The target is a YggU family protein from Blumeria, possibly a single domain of it: MFTTPYRKISAIKYIGNRILLQCQIKTGVAMVRSGIISVSDDQVKIGVIAQPRDSEANSEVCRVLSELFKCPMSDVEIVRGHKSRVKRLAIMQIGVKWGDNVEKITTEIRNKLEQAVNK

The starting binder is a nanobody, numbered sequentially along its chain: QVQLVESGGGSAQPGGSLRLSCAVSGSIDNLQFVGWFRQAPGKQRELVARINAVLNLINYADSVKGRFTISRDNGWNTVYLQSNSLKPEDSAVYYCNVIALGPGGRGNDEYWGQGTQVTVSS

Structure prediction before any mutation:
Amino acid sequence: MFTTPYRKISAIKYIGNRILLQCQIKTGVAMVRSGIISVSDDQVKIGVIAQPRDSEANSEVCRVLSELFKCPMSDVEIVRGHKSRVKRLAIMQIGVKWGDNVEKITTEIRNKLEQAVNK
Amino acid sequence: QVQLVESGGGSAQPGGSLRLSCAVSGSIDNLQFVGWFRQAPGKQRELVARINAVLNLINYADSVKGRFTISRDNGWNTVYLQSNSLKPEDSAVYYCNVIALGPGGRGNDEYWGQGTQVTVSS
Repeated sequence: MFTTPYRKISAIKYIGNRILLQCQIKTGVAMVRSGIISVSDDQVKIGVIAQPRDSEANSEVCRVLSELFKCPMSDVEIVRGHKSRVKRLAIMQIGVKWGDNVEKITTEIRNKLEQAVNK
Repeated sequence: QVQLVESGGGSAQPGGSLRLSCAVSGSIDNLQFVGWFRQAPGKQRELVARINAVLNLINYADSVKGRFTISRDNGWNTVYLQSNSLKPEDSAVYYCNVIALGPGGRGNDEYWGQGTQVTVSS
């Protein structure tokens, strides 16, 4: 049995009070192109103005997500890939569970991200 | 500054209905959550219903599911709680609650109204 991998990384995951995003970061973009570039099944592509290997790229990624989800910067954390263009981001929700329908919750998160594309 | 004023409380018979309103004034540009809590004498304040304003998601306490409906107008100037099939255990002071992102994204600001009493005859 193997036609499905043991681990499949989804672009969006909701666990407990966290939103988890699998992101690919494109650095050095013009300001008008910064923000959410695209959303696929396995990644969220985010453009930032900071250059490659610039320490400010991580802060800029967190700011993009902080502004989109209307949450403080302290609620956004890079949990993997601090020095990589491929990053896993966690966004804390304020201590309230949104029910047990993870698929609906994930869909609304995807809708929010997709509405921000080309903004 | 956000200010919240509840109205619509009062007395009801079991099985009756009440519609609670919360007037929201002030700066509402960065709303995260808007909701209703309640507190009965001698009990902890508990969530009744809450809207995630960012994701358009609604959560209800299990004790009110199917009986209560939270809603709001398009501008978030008024938030409602339609409370149907009322039971004596629904008797409490009901509070409107708002959580919004503070100035400069520094943190969350939490606001409460003064409350409105709901009393359901036993």

All structures here are computed, and every verdict on binding rests on a predicted score for the interface, not on a measurement.

The first mutant, F33G in CDR1, is far inferior to the starting design by the score. The binder's Phe33 lies against Ile94 in the target, and with glycine there the complex can no longer be modelled with confidence. Glycine leaves no side chain to cover a hydrophobic surface and also loosens the backbone, so either effect could be responsible.

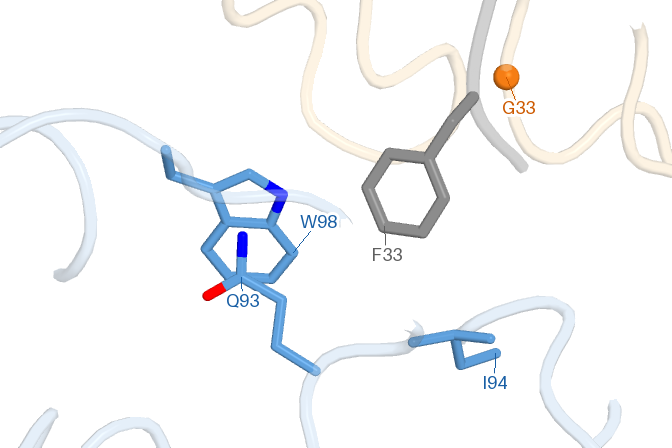
The F33G site near the target's Gln93, Ile94 and Trp98, with the old side chain in gray, the new residue in orange and target residues in blue. Here and below, any dashes link polar atoms that lie close in one sampled model; the text goes by what most predictions agree on, which may be fewer bonds.

With I58V in CDR2, the score is essentially level with that of the starting design. The binder's Ile58 only grazes the target's Trp98, and valine makes no consistent contact, although neighbouring Asn59 now rests against the target's Lys97. Trimming one carbon from so peripheral a residue seems to matter little, and the mutation is not kept.

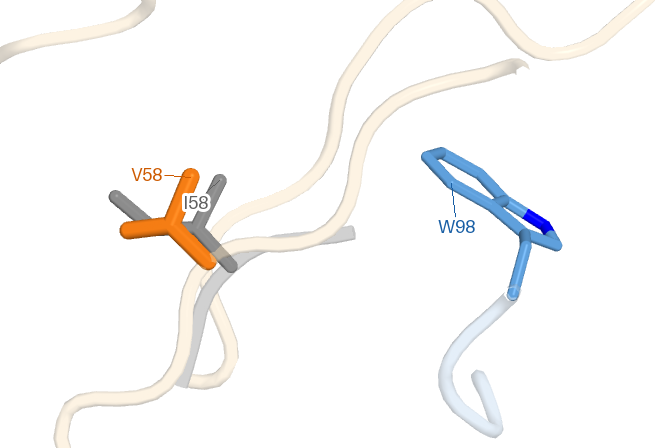
The I58V mutation beside the target's Trp98.

Combining N30E, L31Q, L57N and G105I gives a mutant that scores as greatly inferior. In the starting binder, Asn30 lies against the target's Lys70 and Leu31 brushes it, Leu57 covers the target's Ile105, and Gly105 sits lightly by Pro72 and Met73. The mutant has no reliable docking position, so there are no new contacts to compare. Putting a polar amide opposite an isoleucine is a plausible cost, but the four mutations cannot be judged separately.

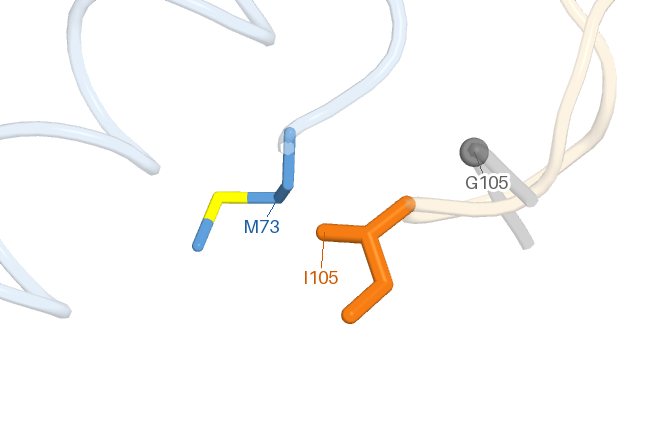
G105I near the target's Met73, with the mutant overlaid on the earlier design's pose.

The set L31F, F33L, N52S and G105Y is superior by the score and becomes the best design so far. In CDR1, Phe31 only skims the target's Lys70, as leucine did, while Leu33 meets Val96 and Trp98 where phenylalanine met Ile94. In CDR2, Asn52 had a faint contact with the target's Gln93, and the smaller Ser52 settles against Trp98. In CDR3, Tyr105 replaces glycine's glancing contacts with packing against Arg63 and Glu67 on a target helix, and its backbone hydrogen-bonds to that of Met73. The long arms of arginine and glutamate offer a reasonable bed for an aromatic ring. Better coverage of both regions probably explains the gain, though no single mutation can claim it.

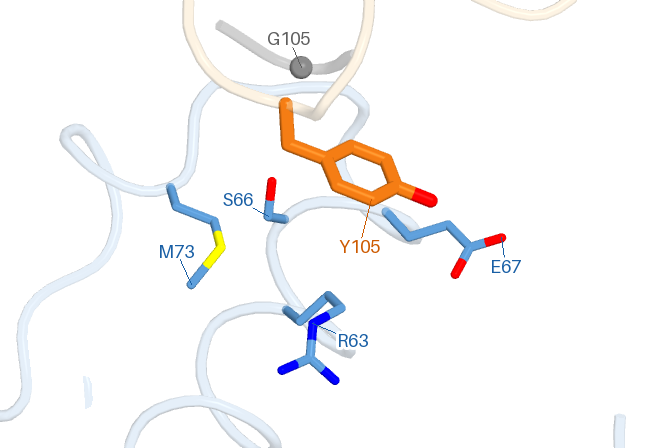
G105Y with the target's Arg63, Ser66, Glu67 and Met73.

L101E, in CDR3, scores as markedly inferior to the best design so far. The binder's Leu101 sits on the target loop formed by Lys70, Cys71 and Pro72, and with glutamate no convincing complex emerges. A nearby lysine might seem to invite an acid, but leucine is probably using the nonpolar parts of this loop, where a carboxylate would shed water with little in return.

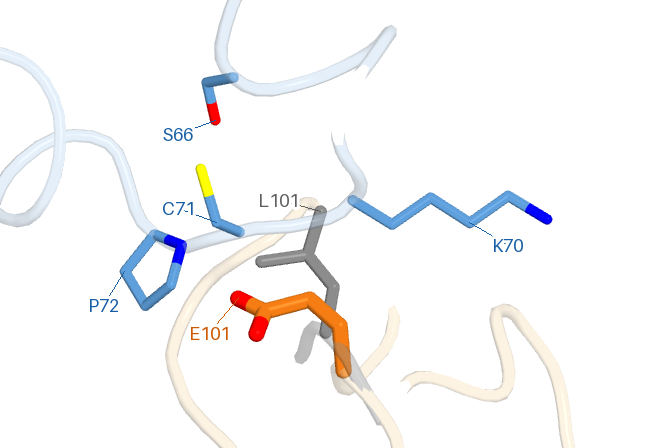
L101E with the target's Ser66, Lys70, Cys71 and Pro72.

The score also ranks R50L, in CDR2, as far inferior. The binder's Arg50 lies against the target's Val96, whereas the leucine mutant cannot be placed confidently on the target. Although leucine looks a natural partner for valine, it lacks arginine's reach and hydrogen-bonding tip, which may be what this position requires.

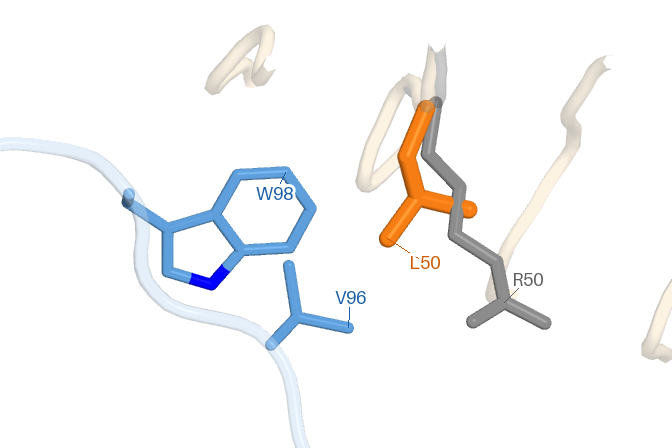
R50L near the target's Val96 and Trp98, with the mutant superimposed on the earlier design's pose.

Next comes N108T in CDR3, which is superior by the score and is carried forward. Both asparagine and threonine rest on the target's Pro72, and threonine's methyl group may suit the proline ring better than an amide does. The new contact appears elsewhere, as a hydrogen bond from the backbone of the binder's Asp29 to the target's Lys70, hinting at a small adjustment in how the nanobody sits.

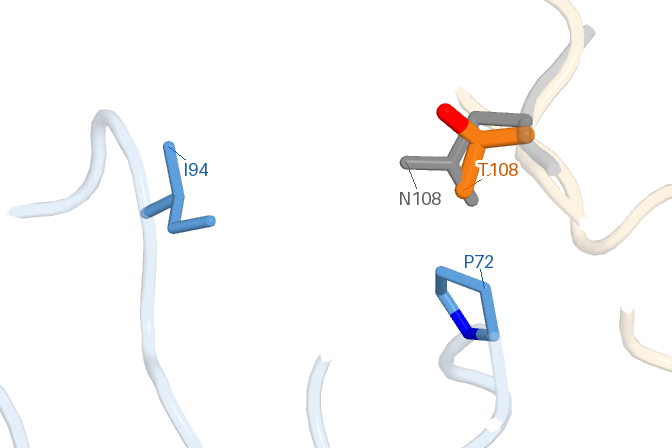
N108T beside the target's Pro72 and Ile94.

Making I51H, S52M, V54Y and L57W together in CDR2 leaves the design far inferior by the score. Beforehand, the binder's Ile51 and Ser52 lie at the target's Trp98, the former only marginally. Val54 fits against the target's Phe69, Lys70 and Lys112, and Leu57 against Trp98, Lys104, Ile105 and Glu108. Afterwards the model finds no dependable arrangement of the two proteins. Three of these mutations add considerable bulk to a loop already in close contact, so crowding is a likely cause, though it cannot be pinned on one residue.

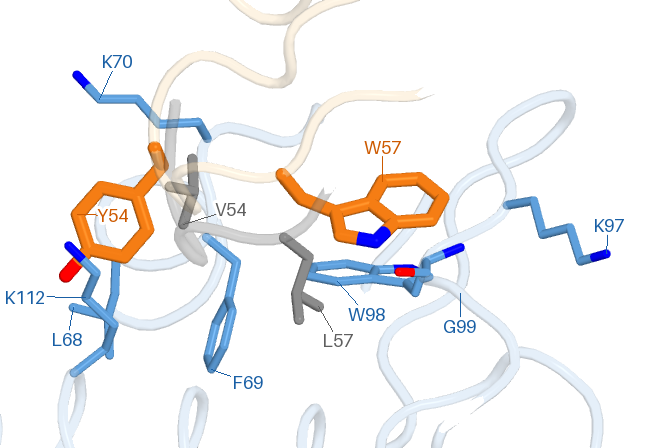
L57W and V54Y among the target's Leu68, Phe69, Lys70, Lys97, Trp98, Gly99 and Lys112.

The CDR1 mutant I28T earns a superior score and takes over as the best design so far. Neither isoleucine nor threonine has a lasting contact with the target. The binder's Asn30 gains a hydrogen bond to the target's Lys70, while Tyr105 gives up one to Glu67. The mutation may act through the shape of CDR1, but the contacts alone do not explain the improvement.

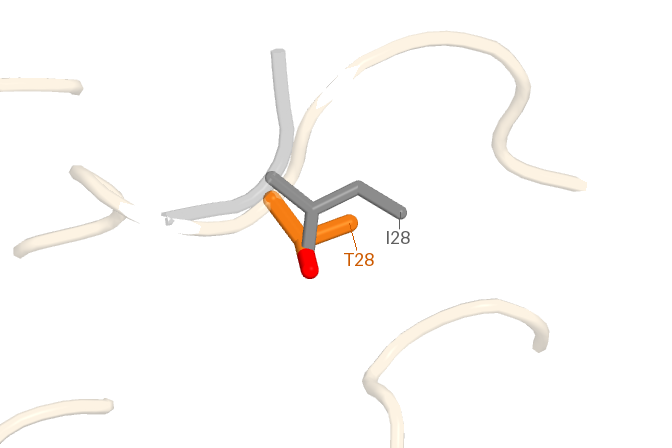
The I28T mutation, with no target residue close enough to be drawn.

N59T, in CDR2, leaves the score about where it was. Like asparagine, Thr59 hydrogen-bonds to the backbone of the target's Lys97 and lies against Trp98, though it no longer packs against Lys97. Either small polar side chain apparently does the job, and Asn59 stays.

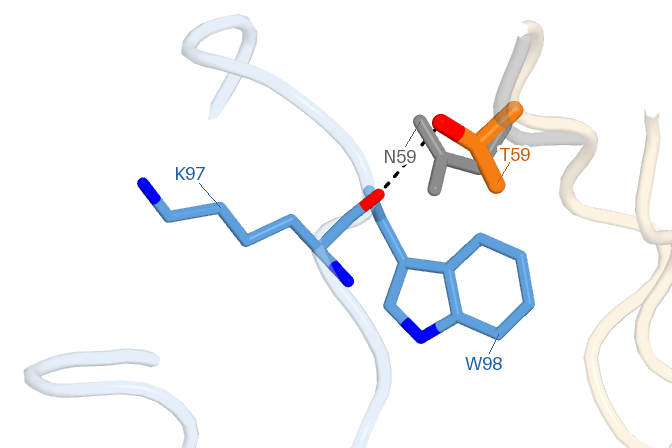
N59T with the target's Lys97 and Trp98.

For L55I, also in CDR2, the score shows no real difference. The binder's Leu55 touches the target's Phe69, Glu108, Ile109 and Lys112, of which isoleucine retains only the last two. A hydrophobic side chain of the same size seems sufficient even with different branching. Leucine is retained.

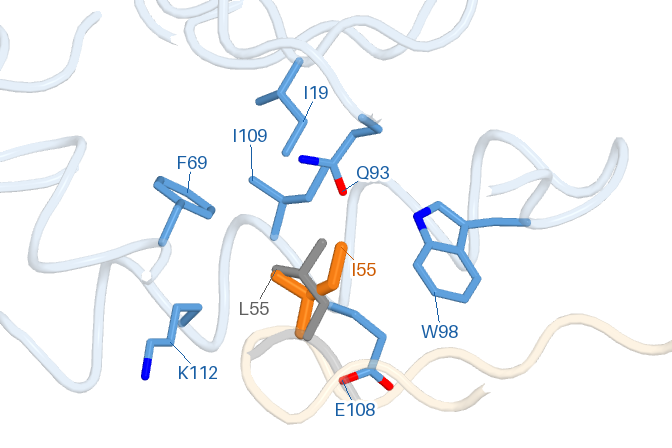
L55I among the target's Ile19, Phe69, Gln93, Trp98, Glu108, Ile109 and Lys112.

S52T is inferior by a wide margin in the score. The binder's Ser52 is tucked against the target's Trp98, whereas threonine merely brushes Val96, and the whole nanobody shifts. Its Tyr105 picks up the target's Ser66, but Leu33 leaves Trp98, and Lys70 loses both the hydrogen bond from Asn30 and the packing from Gln32. In this arrangement there appears to be no room for even one extra methyl branch.

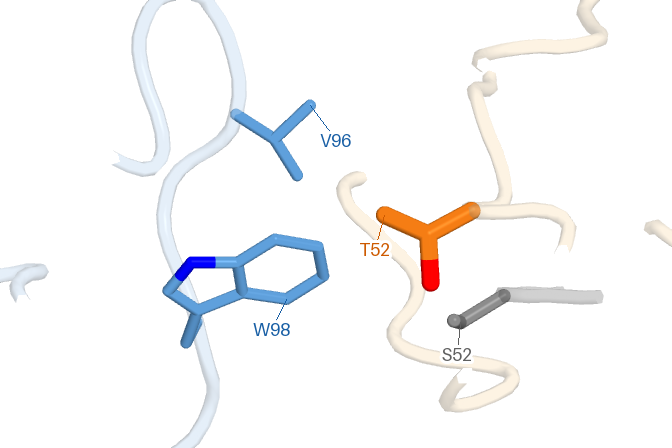
S52T next to the target's Val96 and Trp98.

By the score, L55Y is much inferior to the best design so far. Tyrosine keeps leucine's contacts with the target's Phe69 and Ile109 but exchanges Glu108 and Lys112 for Ile19 and Gln93. Hydrogen bonds also appear from the binder's Gln32 to the Lys70 backbone and from Tyr105 to Glu67, without rescuing the mutant. Since isoleucine is tolerated here, the likely trouble is the size of the ring or its polar hydroxyl in a site suited to compact aliphatic groups.

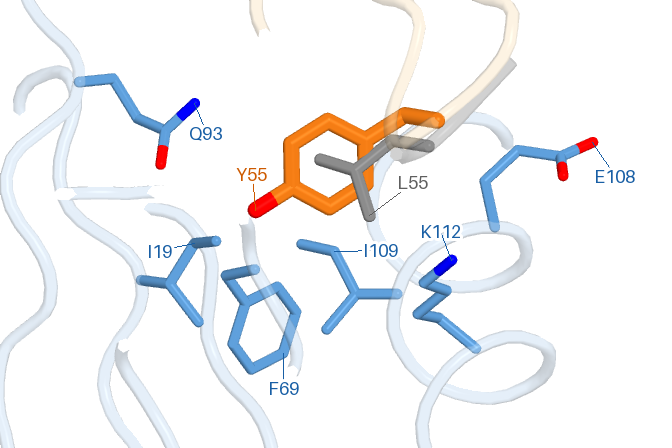
L55Y among the target's Ile19, Phe69, Gln93, Glu108, Ile109 and Lys112.

Back in CDR1, N30L scores as strongly inferior. The binder's Asn30 hydrogen-bonds to the target's Lys70, while leucine, with no polar group to offer, has no stable contact at all. The binder's Gln32 gains a hydrogen bond to the Lys70 backbone, but its Tyr105 stops packing on Met73. The amide probably helps hold this loop against the lysine.

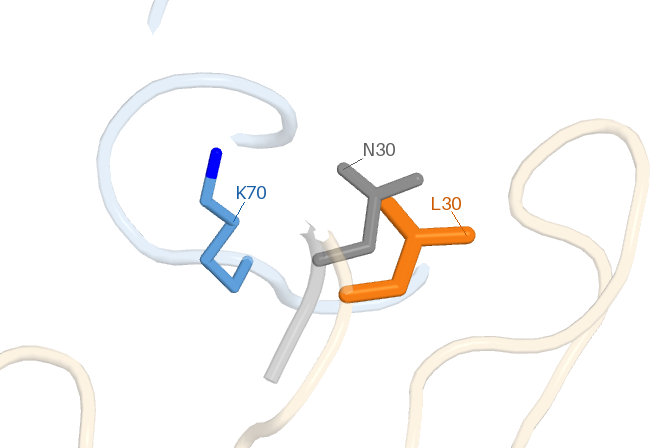
N30L beside the target's Lys70.

The CDR2 mutation L57Q yields a far inferior score. Leucine spans the target's Trp98, Ile105 and Glu108, and glutamine still reaches the first two. However, the binder's Leu33 comes off Val96, Leu55 comes off Phe69, and Gln32 trades packing on Lys70 for a hydrogen bond to its backbone. An amide between tryptophan and isoleucine is presumably a poor match that unsettles the surrounding contacts. This fits the earlier mutant containing L57N, although that one carried other mutations.

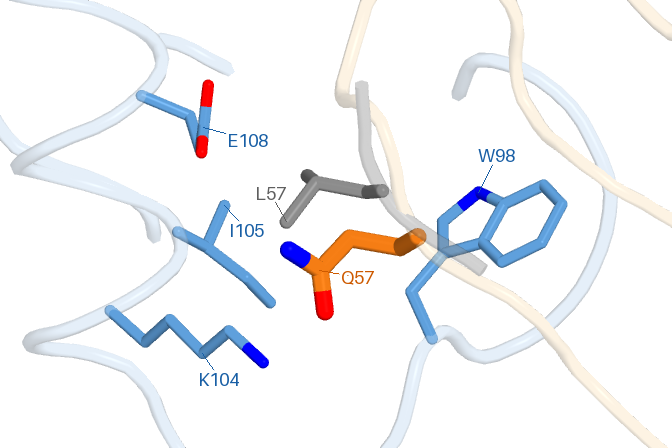
L57Q with the target's Trp98, Lys104, Ile105 and Glu108.

Taken together, D29E, L55I, R106L and G107D are greatly inferior by the score. The binder's Asp29 has a backbone hydrogen bond to the target's Lys70, which Glu29 only grazes. Ile55 keeps the target's Phe69, Ile109 and Lys112 but loses Glu108. In CDR3, positions 106 and 107 remain in slight contact with the target's Pro72, and Leu106 also brushes Ser74. Because L55I alone makes little difference, suspicion falls on the other three, perhaps through the lost hydrogen bond or the altered charge and flexibility of CDR3.

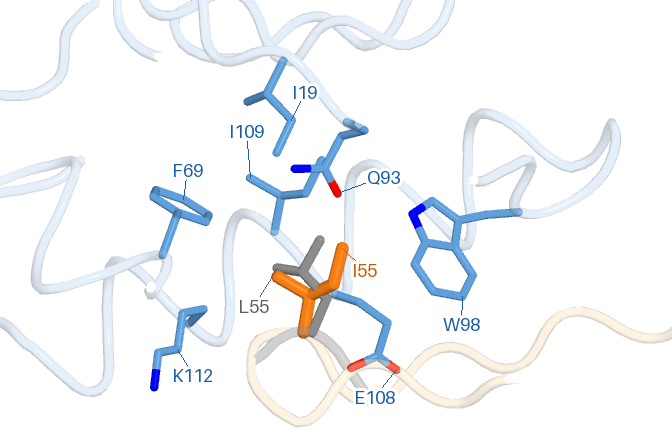
The L55I mutation of this combined mutant, with the target's Ile19, Phe69, Gln93, Trp98, Glu108, Ile109 and Lys112.

The best design overall carries I28T, L31F, F33L, N52S, G105Y and N108T. It is far superior to the start by the score, and its interface is predicted with confidence: QVQLVESGGGSAQPGGSLRLSCAVSGSTDNFQLVGWFRQAPGKQRELVARISAVLNLINYADSVKGRFTISRDNGWNTVYLQSNSLKPEDSAVYYCNVIALGPGYRGTDEYWGQGTQVTVSS

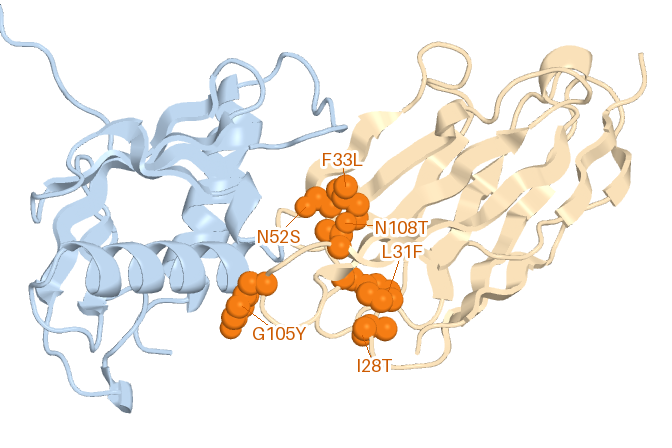
The final complex, with the target in pale blue, the binder in pale orange and side chains that differ from the start as orange spheres.

The predictions favor a binder that covers the target's hydrophobic surface with side chains of moderate size. The binder's Leu33 and Leu57 lie around the target's Val96, Trp98 and Ile105, with a small Ser52 against the tryptophan. Val54 and either leucine or isoleucine at 55 cover the region of Phe69, Ile109 and Lys112. Along the target's loop from Lys70 to Pro72, the preferred partners are Leu101 and Thr108, with hydrogen bonds to the lysine from Asn30 and the Asp29 backbone.

At the margins, the binder's Arg50 hydrogen-bonds to the backbone of the target's Gly95, and asparagine or threonine at 59 to that of Lys97. Its Tyr105 lies over Arg63, Glu67 and Met73, while threonine is favored over isoleucine at 28 without touching the target. The predictions argue against glycine at 33, leucine at 30 or 50, branching at 52, tyrosine at 55, a polar amide at 57 and an acid at 101.